Reshaping a nanobody against an EF hand protein

An aspartate on one of the target's helices sat where all three binding loops of the starting nanobody met. The target was an EF hand domain-containing protein from Thermomonosporaceae, and the sequence used may be a single domain of it. Every structure and binding outcome described here was computed, not measured.

Target: MTVESLLTAFRTIDVQDNGRLDLVGFTLVLDELGLTWSKAETQERFERADINHDGYITLDELQAMLDAL

Starting nanobody: QVQLVESGGGSVQAGGSLRLSCAASGSTSGILAVGWFRQAPGKEREGVAALRLSDGATYYADSVKGRFTVSLDNAKNTVYLQMNSLKPEDTALYYCAALVRLRDSSGNVIKKLYWGQGTQVTVSA

This is the structural model for those sequences.
Amino acid sequence: MTVESLLTAFRTIDVQDNGRLDLVGFTLVLDELGLTWSKAETQERFERADINHDGYITLDELQAMLDAL
Amino acid sequence: QVQLVESGGGSVQAGGSLRLSCAASGSTSGILAVGWFRQAPGKEREGVAALRLSDGATYYADSVKGRFTVSLDNAKNTVYLQMNSLKPEDTALYYCAALVRLRDSSGNVIKKLYWGQGTQVTVSA
Repeated sequence: MTVESLLTAFRTIDVQDNGRLDLVGFTLVLDELGLTWSKAETQERFERADINHDGYITLDELQAMLDAL
Repeated sequence: QVQLVESGGGSVQAGGSLRLSCAASGSTSGILAVGWFRQAPGKEREGVAALRLSDGATYYADSVKGRFTVSLDNAKNTVYLQMNSLKPEDTALYYCAALVRLRDSSGNVIKKLYWGQGTQVTVSA
């Protein structure tokens, strides 16, 4: 997975240009990238990436999560 | 290439229920996922629920978990949002969105997000 494909997916889903995704937006980004994680894994990884626990993840947090795979 | 039409919105009292519909037409075989979003006055749009079509996985915002259910009727190409135990804070314009796999004019496979027009839900105390 390239950085460019991640940026494209993030921007497609972040249509209000907020620079962040909630859980629903995150699942749509995963679907755009073709990542088919279980429901439990998706929720767990979102919670782990949401460092400040505000219910949102940034592009940087998403990138760090995907790089660690 | 995909059109989404929401319906089912309206006014209810707190504790009531509504079912929203998102009817898809056009090139619907390419739909990969559907999401419900909402935007209340003065607030940012937020995701409410999502359904992944490949395996039927569903996801919910914490604020609606246990009260809302997203489901699919394949025969009608329609996704539903069943909203139970409604609260005044659920008042918002609700949108559905579909992530669709398409080919562009050059024949490249792309993925695009399509939006419906929105349907208003108003919950009074």

Residues are numbered sequentially along each chain, not by an antibody scheme. That aspartate was the target's Asp31, and the binder's loops were CDR1, CDR2 and CDR3. Each candidate made one replacement in the baseline, the best design up to that point.

Candidate 1. With lysine 112 changed to proline in CDR3, the binder was expected to bind about as tightly as before. Neither residue kept steady contact with the target. Next door, the binder's Lys111 lost its hydrogen bond to the backbone of the target's Asp31, apparently at little cost. The baseline stayed as it was.

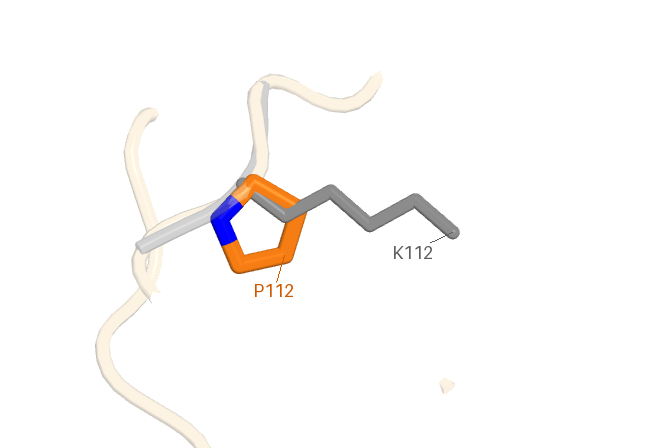
Lysine 112 to proline, with the old side chain in gray and the new one in orange; target residues are blue in the close-ups, though none is near enough to appear here. The close-ups each come from a single predicted structure, whose polar contacts are dashed; the text follows the consensus of the predictions, so the two can differ.

Candidate 2. Changing tyrosine 59 to aspartate in CDR2 left predicted affinity far lower. The tyrosine had rested against the target's Thr27, Lys39 and Thr42, whereas the variant could not be placed reliably on the target. A short, charged side chain probably could not cover the surface that the ring had, even with a lysine nearby to attract it. Tyr59 stayed.

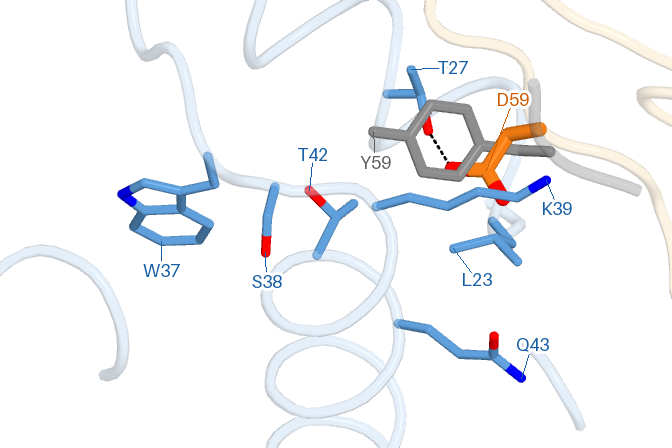
Tyrosine 59 to aspartate, among target residues including Thr27, Lys39 and Thr42.

Candidate 3. Carrying leucine 99 to alanine in CDR3, the binder was predicted to bind worse than the baseline. Leucine had lain against the target's Asp31 and Glu32, while alanine only grazed Leu28 and Glu32. Among the shifts elsewhere, the binder's Lys111 lost its bond to the Asp31 backbone. A single methyl group was likely too little to fill the space, and the replacement was dropped.

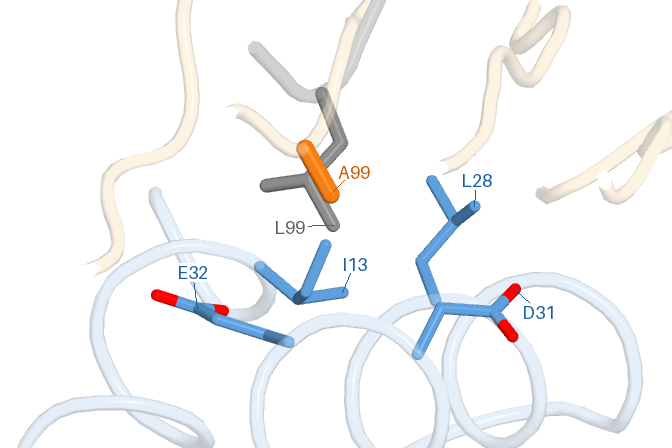
Leucine 99 to alanine, near the target's Ile13, Leu28, Asp31 and Glu32.

Candidate 4. The modelled interaction lost a great deal of strength when lysine 111 in CDR3 became leucine. Lysine had leaned on the target's Glu32 and hydrogen bonded to the backbone of Asp31 and Glu32. With leucine, no dependable binding arrangement emerged. Leucine has neither a positive charge nor a side-chain hydrogen bond donor, and either could have mattered beside this acidic stretch of helix. Lys111 was kept.

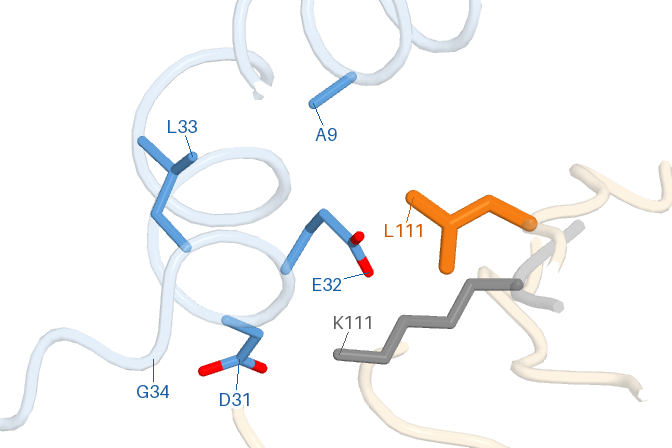
Lysine 111 to leucine, beside target residues including Asp31, Glu32 and Gly34.

Candidate 5. With aspartate 55 to tyrosine applied in CDR2, predicted binding was reduced. The aspartate had no lasting contact with the target, and the tyrosine reached its Thr36. The binder's Arg52 also gained a hydrogen bond to the backbone of the target's Leu35, and its Tyr59 met the target's Gln43. These added contacts did not explain the decline, and the baseline stood.

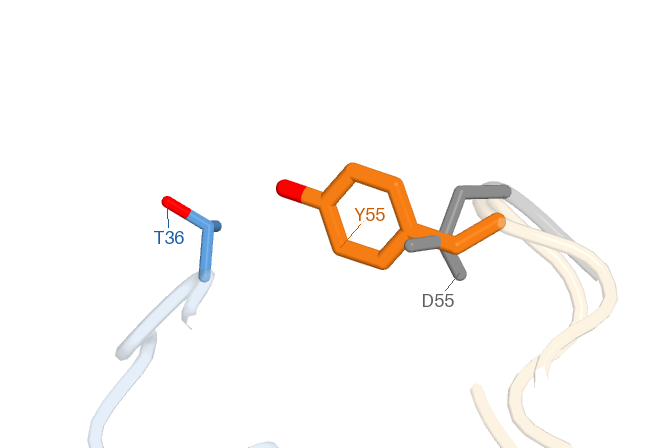
Aspartate 55 to tyrosine, next to the target's Thr36.

Candidate 6. With leucine 113 changed to serine in CDR3, the binder was expected to bind less tightly. Leucine had nestled against the target's Ile13, but serine merely brushed Thr12 and Ile13. A small polar side chain was probably a poor substitute in a contact between two hydrocarbon groups. Leu113 remained.

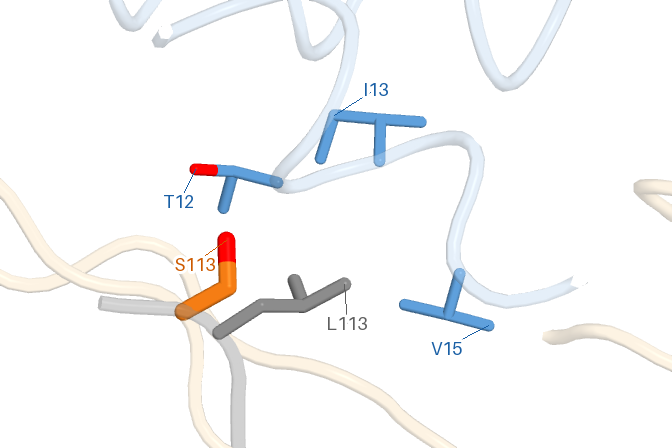
Leucine 113 to serine, facing the target's Thr12, Ile13 and Val15.

Candidate 7. Replacing tyrosine 59 with alanine left computed affinity much lower. The ring's contacts with the target's Thr27, Lys39 and Thr42 gave way to a complex too uncertain to interpret. Since neutral alanine fared as badly as aspartate, the shared problem was likely the missing tyrosine rather than an added charge. The baseline was unchanged.

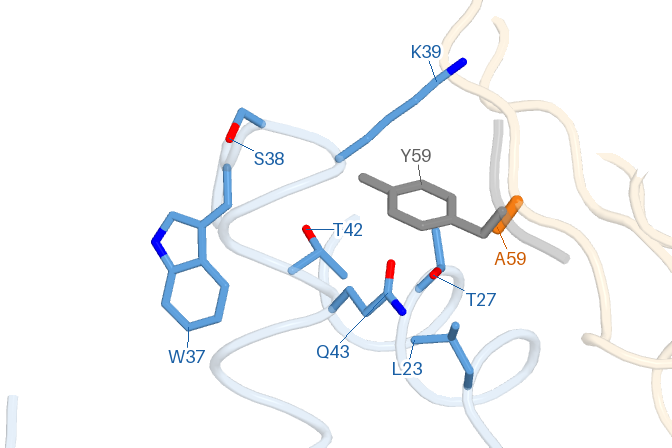
Tyrosine 59 to alanine, with target residues including Leu23, Thr27, Lys39 and Thr42.

Candidate 8. Carrying aspartate 55 to methionine, the binder was predicted to bind better than the baseline. Methionine touched the target's Ser38, where aspartate had found no steady partner. The binder's Arg52 moved its hydrogen bond from the backbone of the target's Trp37 to that of Leu35. The binder's Ala50 and Tyr59 picked up the target's Val24 and Gln43, respectively, while its Ala33 eased away from Asp31. Shedding a negative charge near an acidic target may have helped, provided the substitute was less bulky and rigid than tyrosine. This became the baseline.

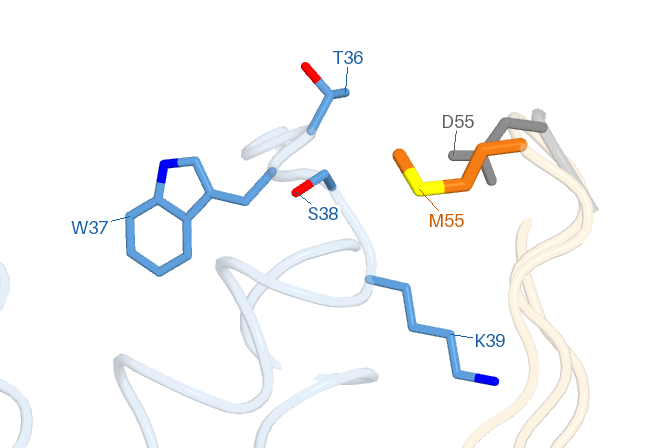
Aspartate 55 to methionine, alongside the target's Thr36, Trp37, Ser38 and Lys39.

Candidate 9. The predicted interaction weakened when alanine 33 in CDR1 became leucine. Alanine had only skimmed the target's Leu28 and Asp31, and leucine pressed against Thr27 and Leu28. However, the binder's Arg52 lost contact with the target's Asp31, its Leu113 left Ile13, and its Gln39 lost a hydrogen bond to Gln16. The larger side chain may have wedged the surfaces apart, and it was not kept.

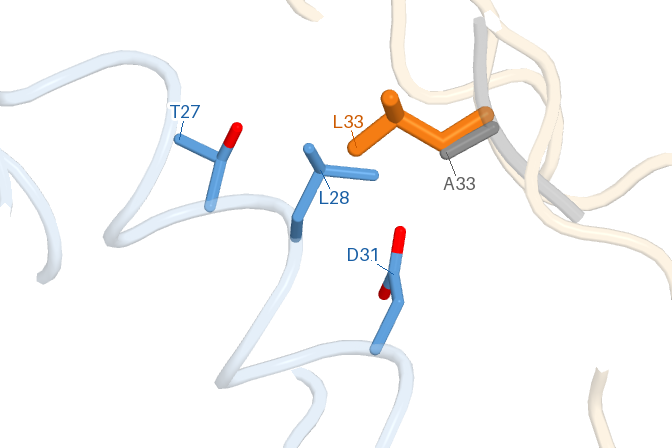
Alanine 33 to leucine, opposite the target's Thr27, Leu28 and Asp31.

Candidate 10. With leucine 113 to glutamine applied, modelled binding was sharply reduced. Leucine had contacted the target's Ile13, and the glutamine variant had no trustworthy placement at all. Glutamine is close to leucine in size but ends in a polar amide, which suggested that this position needed hydrophobic character as well as bulk. The baseline kept its leucine.

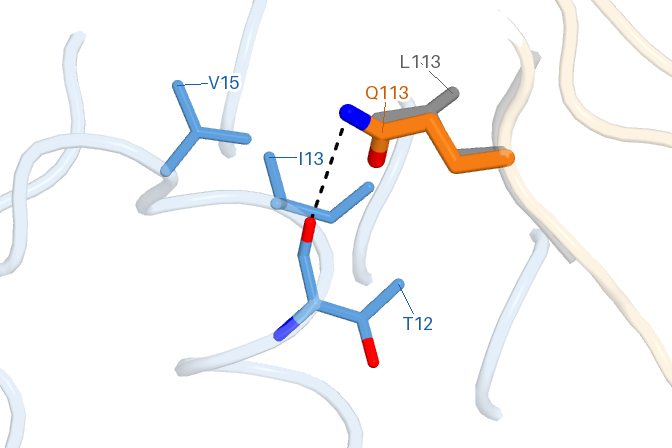
Leucine 113 to glutamine, near the target's Thr12, Ile13 and Val15.

Candidate 11. With leucine 99 changed to valine, the binder was expected to bind more tightly. Valine preserved the contacts with the target's Asp31 and Glu32 and added Leu28. The binder's Ala33 returned to Asp31, and its framework Phe37 reached the target's Ile13 and Gly25. Some contacts lapsed, including those of the binder's Ala50 with Val24 and Lys111 with the Asp31 backbone. Valine may have let the surfaces settle closer than leucine did while filling space that alanine left empty. It joined Met55 in the new baseline.

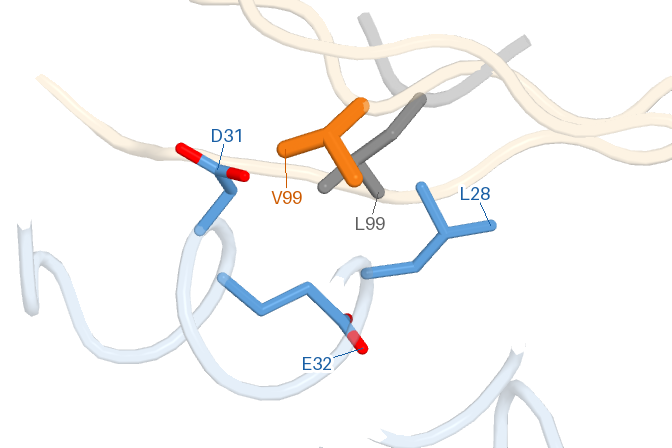
Leucine 99 to valine, against the target's Leu28, Asp31 and Glu32.

Candidate 12. Turning methionine 55 into serine left predicted affinity about where it was. In this baseline methionine lay against the target's Thr36, whereas serine had no consistent contact. Methionine's own contact therefore seemed dispensable, which fitted the idea that its earlier benefit came from removing aspartate without introducing a large ring. Met55 stayed.

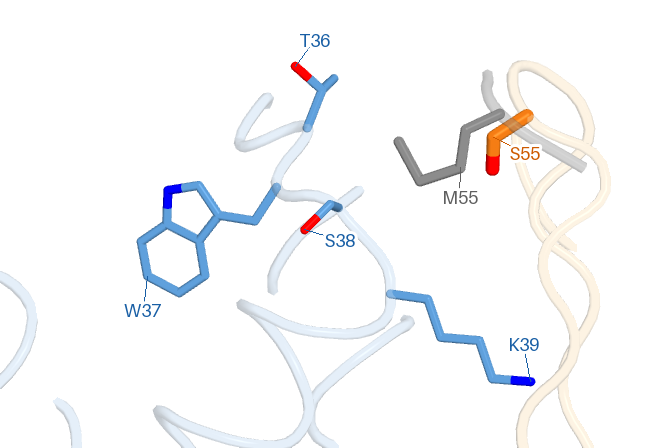
Methionine 55 to serine, by the target's Thr36, Trp37, Ser38 and Lys39.

Candidate 13. Carrying leucine 113 to glutamate, the binder was predicted to bind far worse than the baseline. By now the leucine sat among the target's Thr12, Ile13, Leu28 and Glu32, and the variant yielded no credible complex. Glutamate would have put a negative charge into a partly hydrophobic patch beside another acid. As with serine and glutamine, losing the nonpolar contact was the likely common cost. Leu113 was retained.

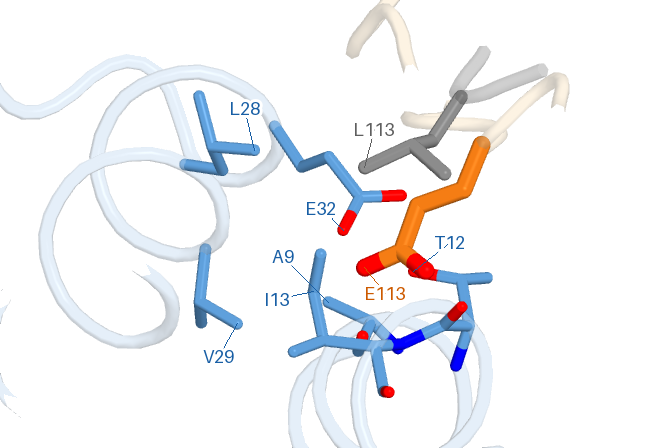
Leucine 113 to glutamate, laid onto the baseline's pose near target residues including Thr12, Ile13, Leu28 and Glu32.

Candidate 14. The computed interaction lost much of its strength when valine 99 became threonine. Threonine still touched the target's Asp31 and Glu32 but no longer Leu28, and the binder's Leu113 lost contact with Glu32. Threonine has nearly valine's shape, with a hydroxyl in place of one methyl, so polarity was the probable cause: burying a hydroxyl is costly unless it finds a hydrogen bond partner. Val99 stayed.

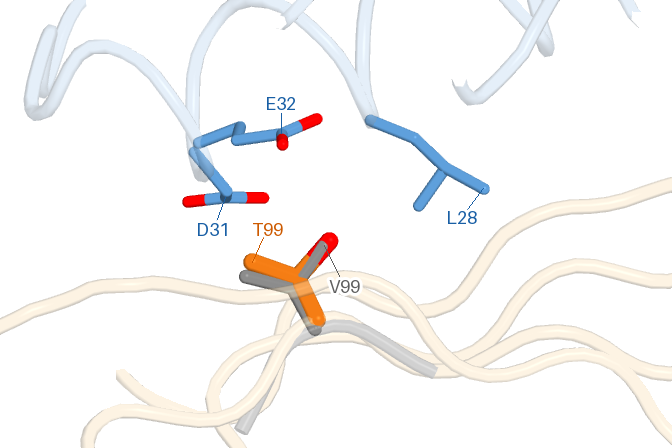
Valine 99 to threonine, beside the target's Leu28, Asp31 and Glu32.

Candidate 15. With arginine 52 to histidine applied in CDR2, predicted binding was reduced. Arginine had lain along the target's Thr27, Leu30 and Asp31, forming a salt bridge with Asp31 and hydrogen bonds to Thr42 and the backbone of Leu35 and Trp37. Histidine hydrogen bonded to Thr27 and Asp31 and touched Leu28, while the binder's Ala57 lost the target's Lys39. Shorter and mostly uncharged, histidine apparently could not match arginine's reach or its salt bridge. Arg52 was kept.

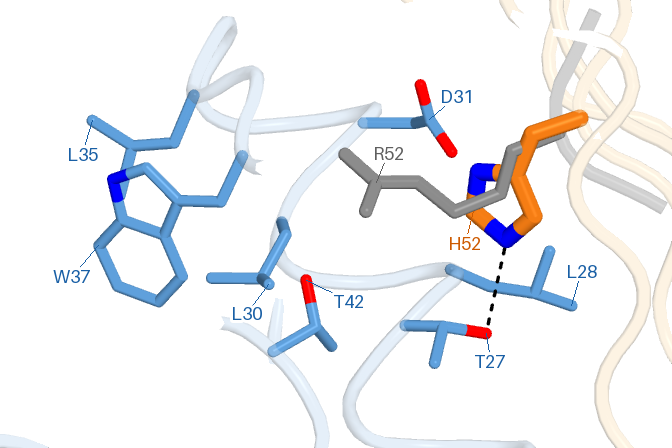
Arginine 52 to histidine, among target residues including Thr27, Asp31, Leu35, Trp37 and Thr42.

Candidate 16. With alanine 33 changed to serine, the binder was expected to bind more tightly. Serine kept alanine's contact with the target's Asp31 and added a hydrogen bond to it. A hydroxyl suits an aspartate partner, and this one was evidently small enough to avoid the disruption seen with leucine. The replacement was carried into the baseline.

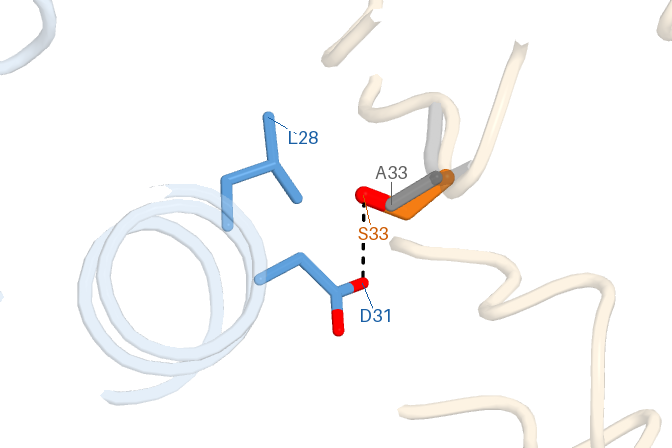
Alanine 33 to serine, next to the target's Leu28 and Asp31.

Candidate 17. Changing serine 33 to aspartate left modelled affinity lower. The aspartate hydrogen bonded to the target's Thr27 and touched Leu28 and Asp31, but it gave up serine's bond to Asp31 and brought two negative charges close together. That lost bond and the repulsion probably outweighed the new contacts. Ser33 remained.

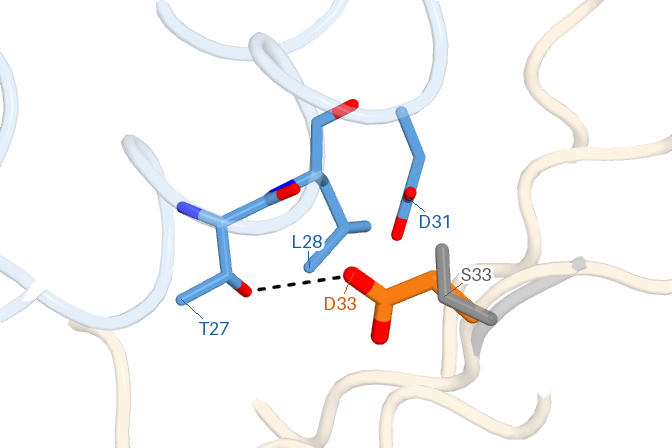
Serine 33 to aspartate, near the target's Thr27, Leu28 and Asp31.

The best design overall was candidate 16, which combined aspartate 55 to methionine, leucine 99 to valine and alanine 33 to serine. It was predicted to bind far better than the starting nanobody, with a confidently modelled interface.

Final nanobody: QVQLVESGGGSVQAGGSLRLSCAASGSTSGILSVGWFRQAPGKEREGVAALRLSMGATYYADSVKGRFTVSLDNAKNTVYLQMNSLKPEDTALYYCAAVVRLRDSSGNVIKKLYWGQGTQVTVSA

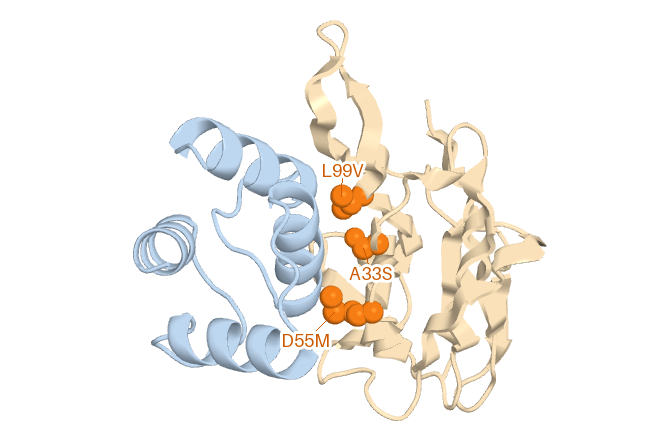
The whole final complex, with the target in pale blue, the binder in pale orange and the side chains that differ from the start as orange spheres.

Around the target's Asp31 and Glu32, the predictions favored complementary polar partners: a small hydrogen bond donor at binder position 33, arginine at 52 and lysine at 111. Toward the target's Ile13 and Leu28 they favored nonpolar side chains, with leucine at 113 and compact valine at 99. Against its Thr27, Lys39 and Thr42 they favored the broad ring of the binder's Tyr59. Framework residues, which no candidate changed, completed the final interface: the binder's Phe37 and Trp115 covered hydrophobic surface, and its Glu44 formed a salt bridge with the target's Arg20.

The predictions left some freedom at binder position 112, which tolerated proline, and at 55, where methionine and serine did about equally well. They argued against polar residues at 99 or 113, alanine at 99, bulk or negative charge at 33, aspartate or tyrosine at 55, and giving up Arg52, Tyr59 or Lys111.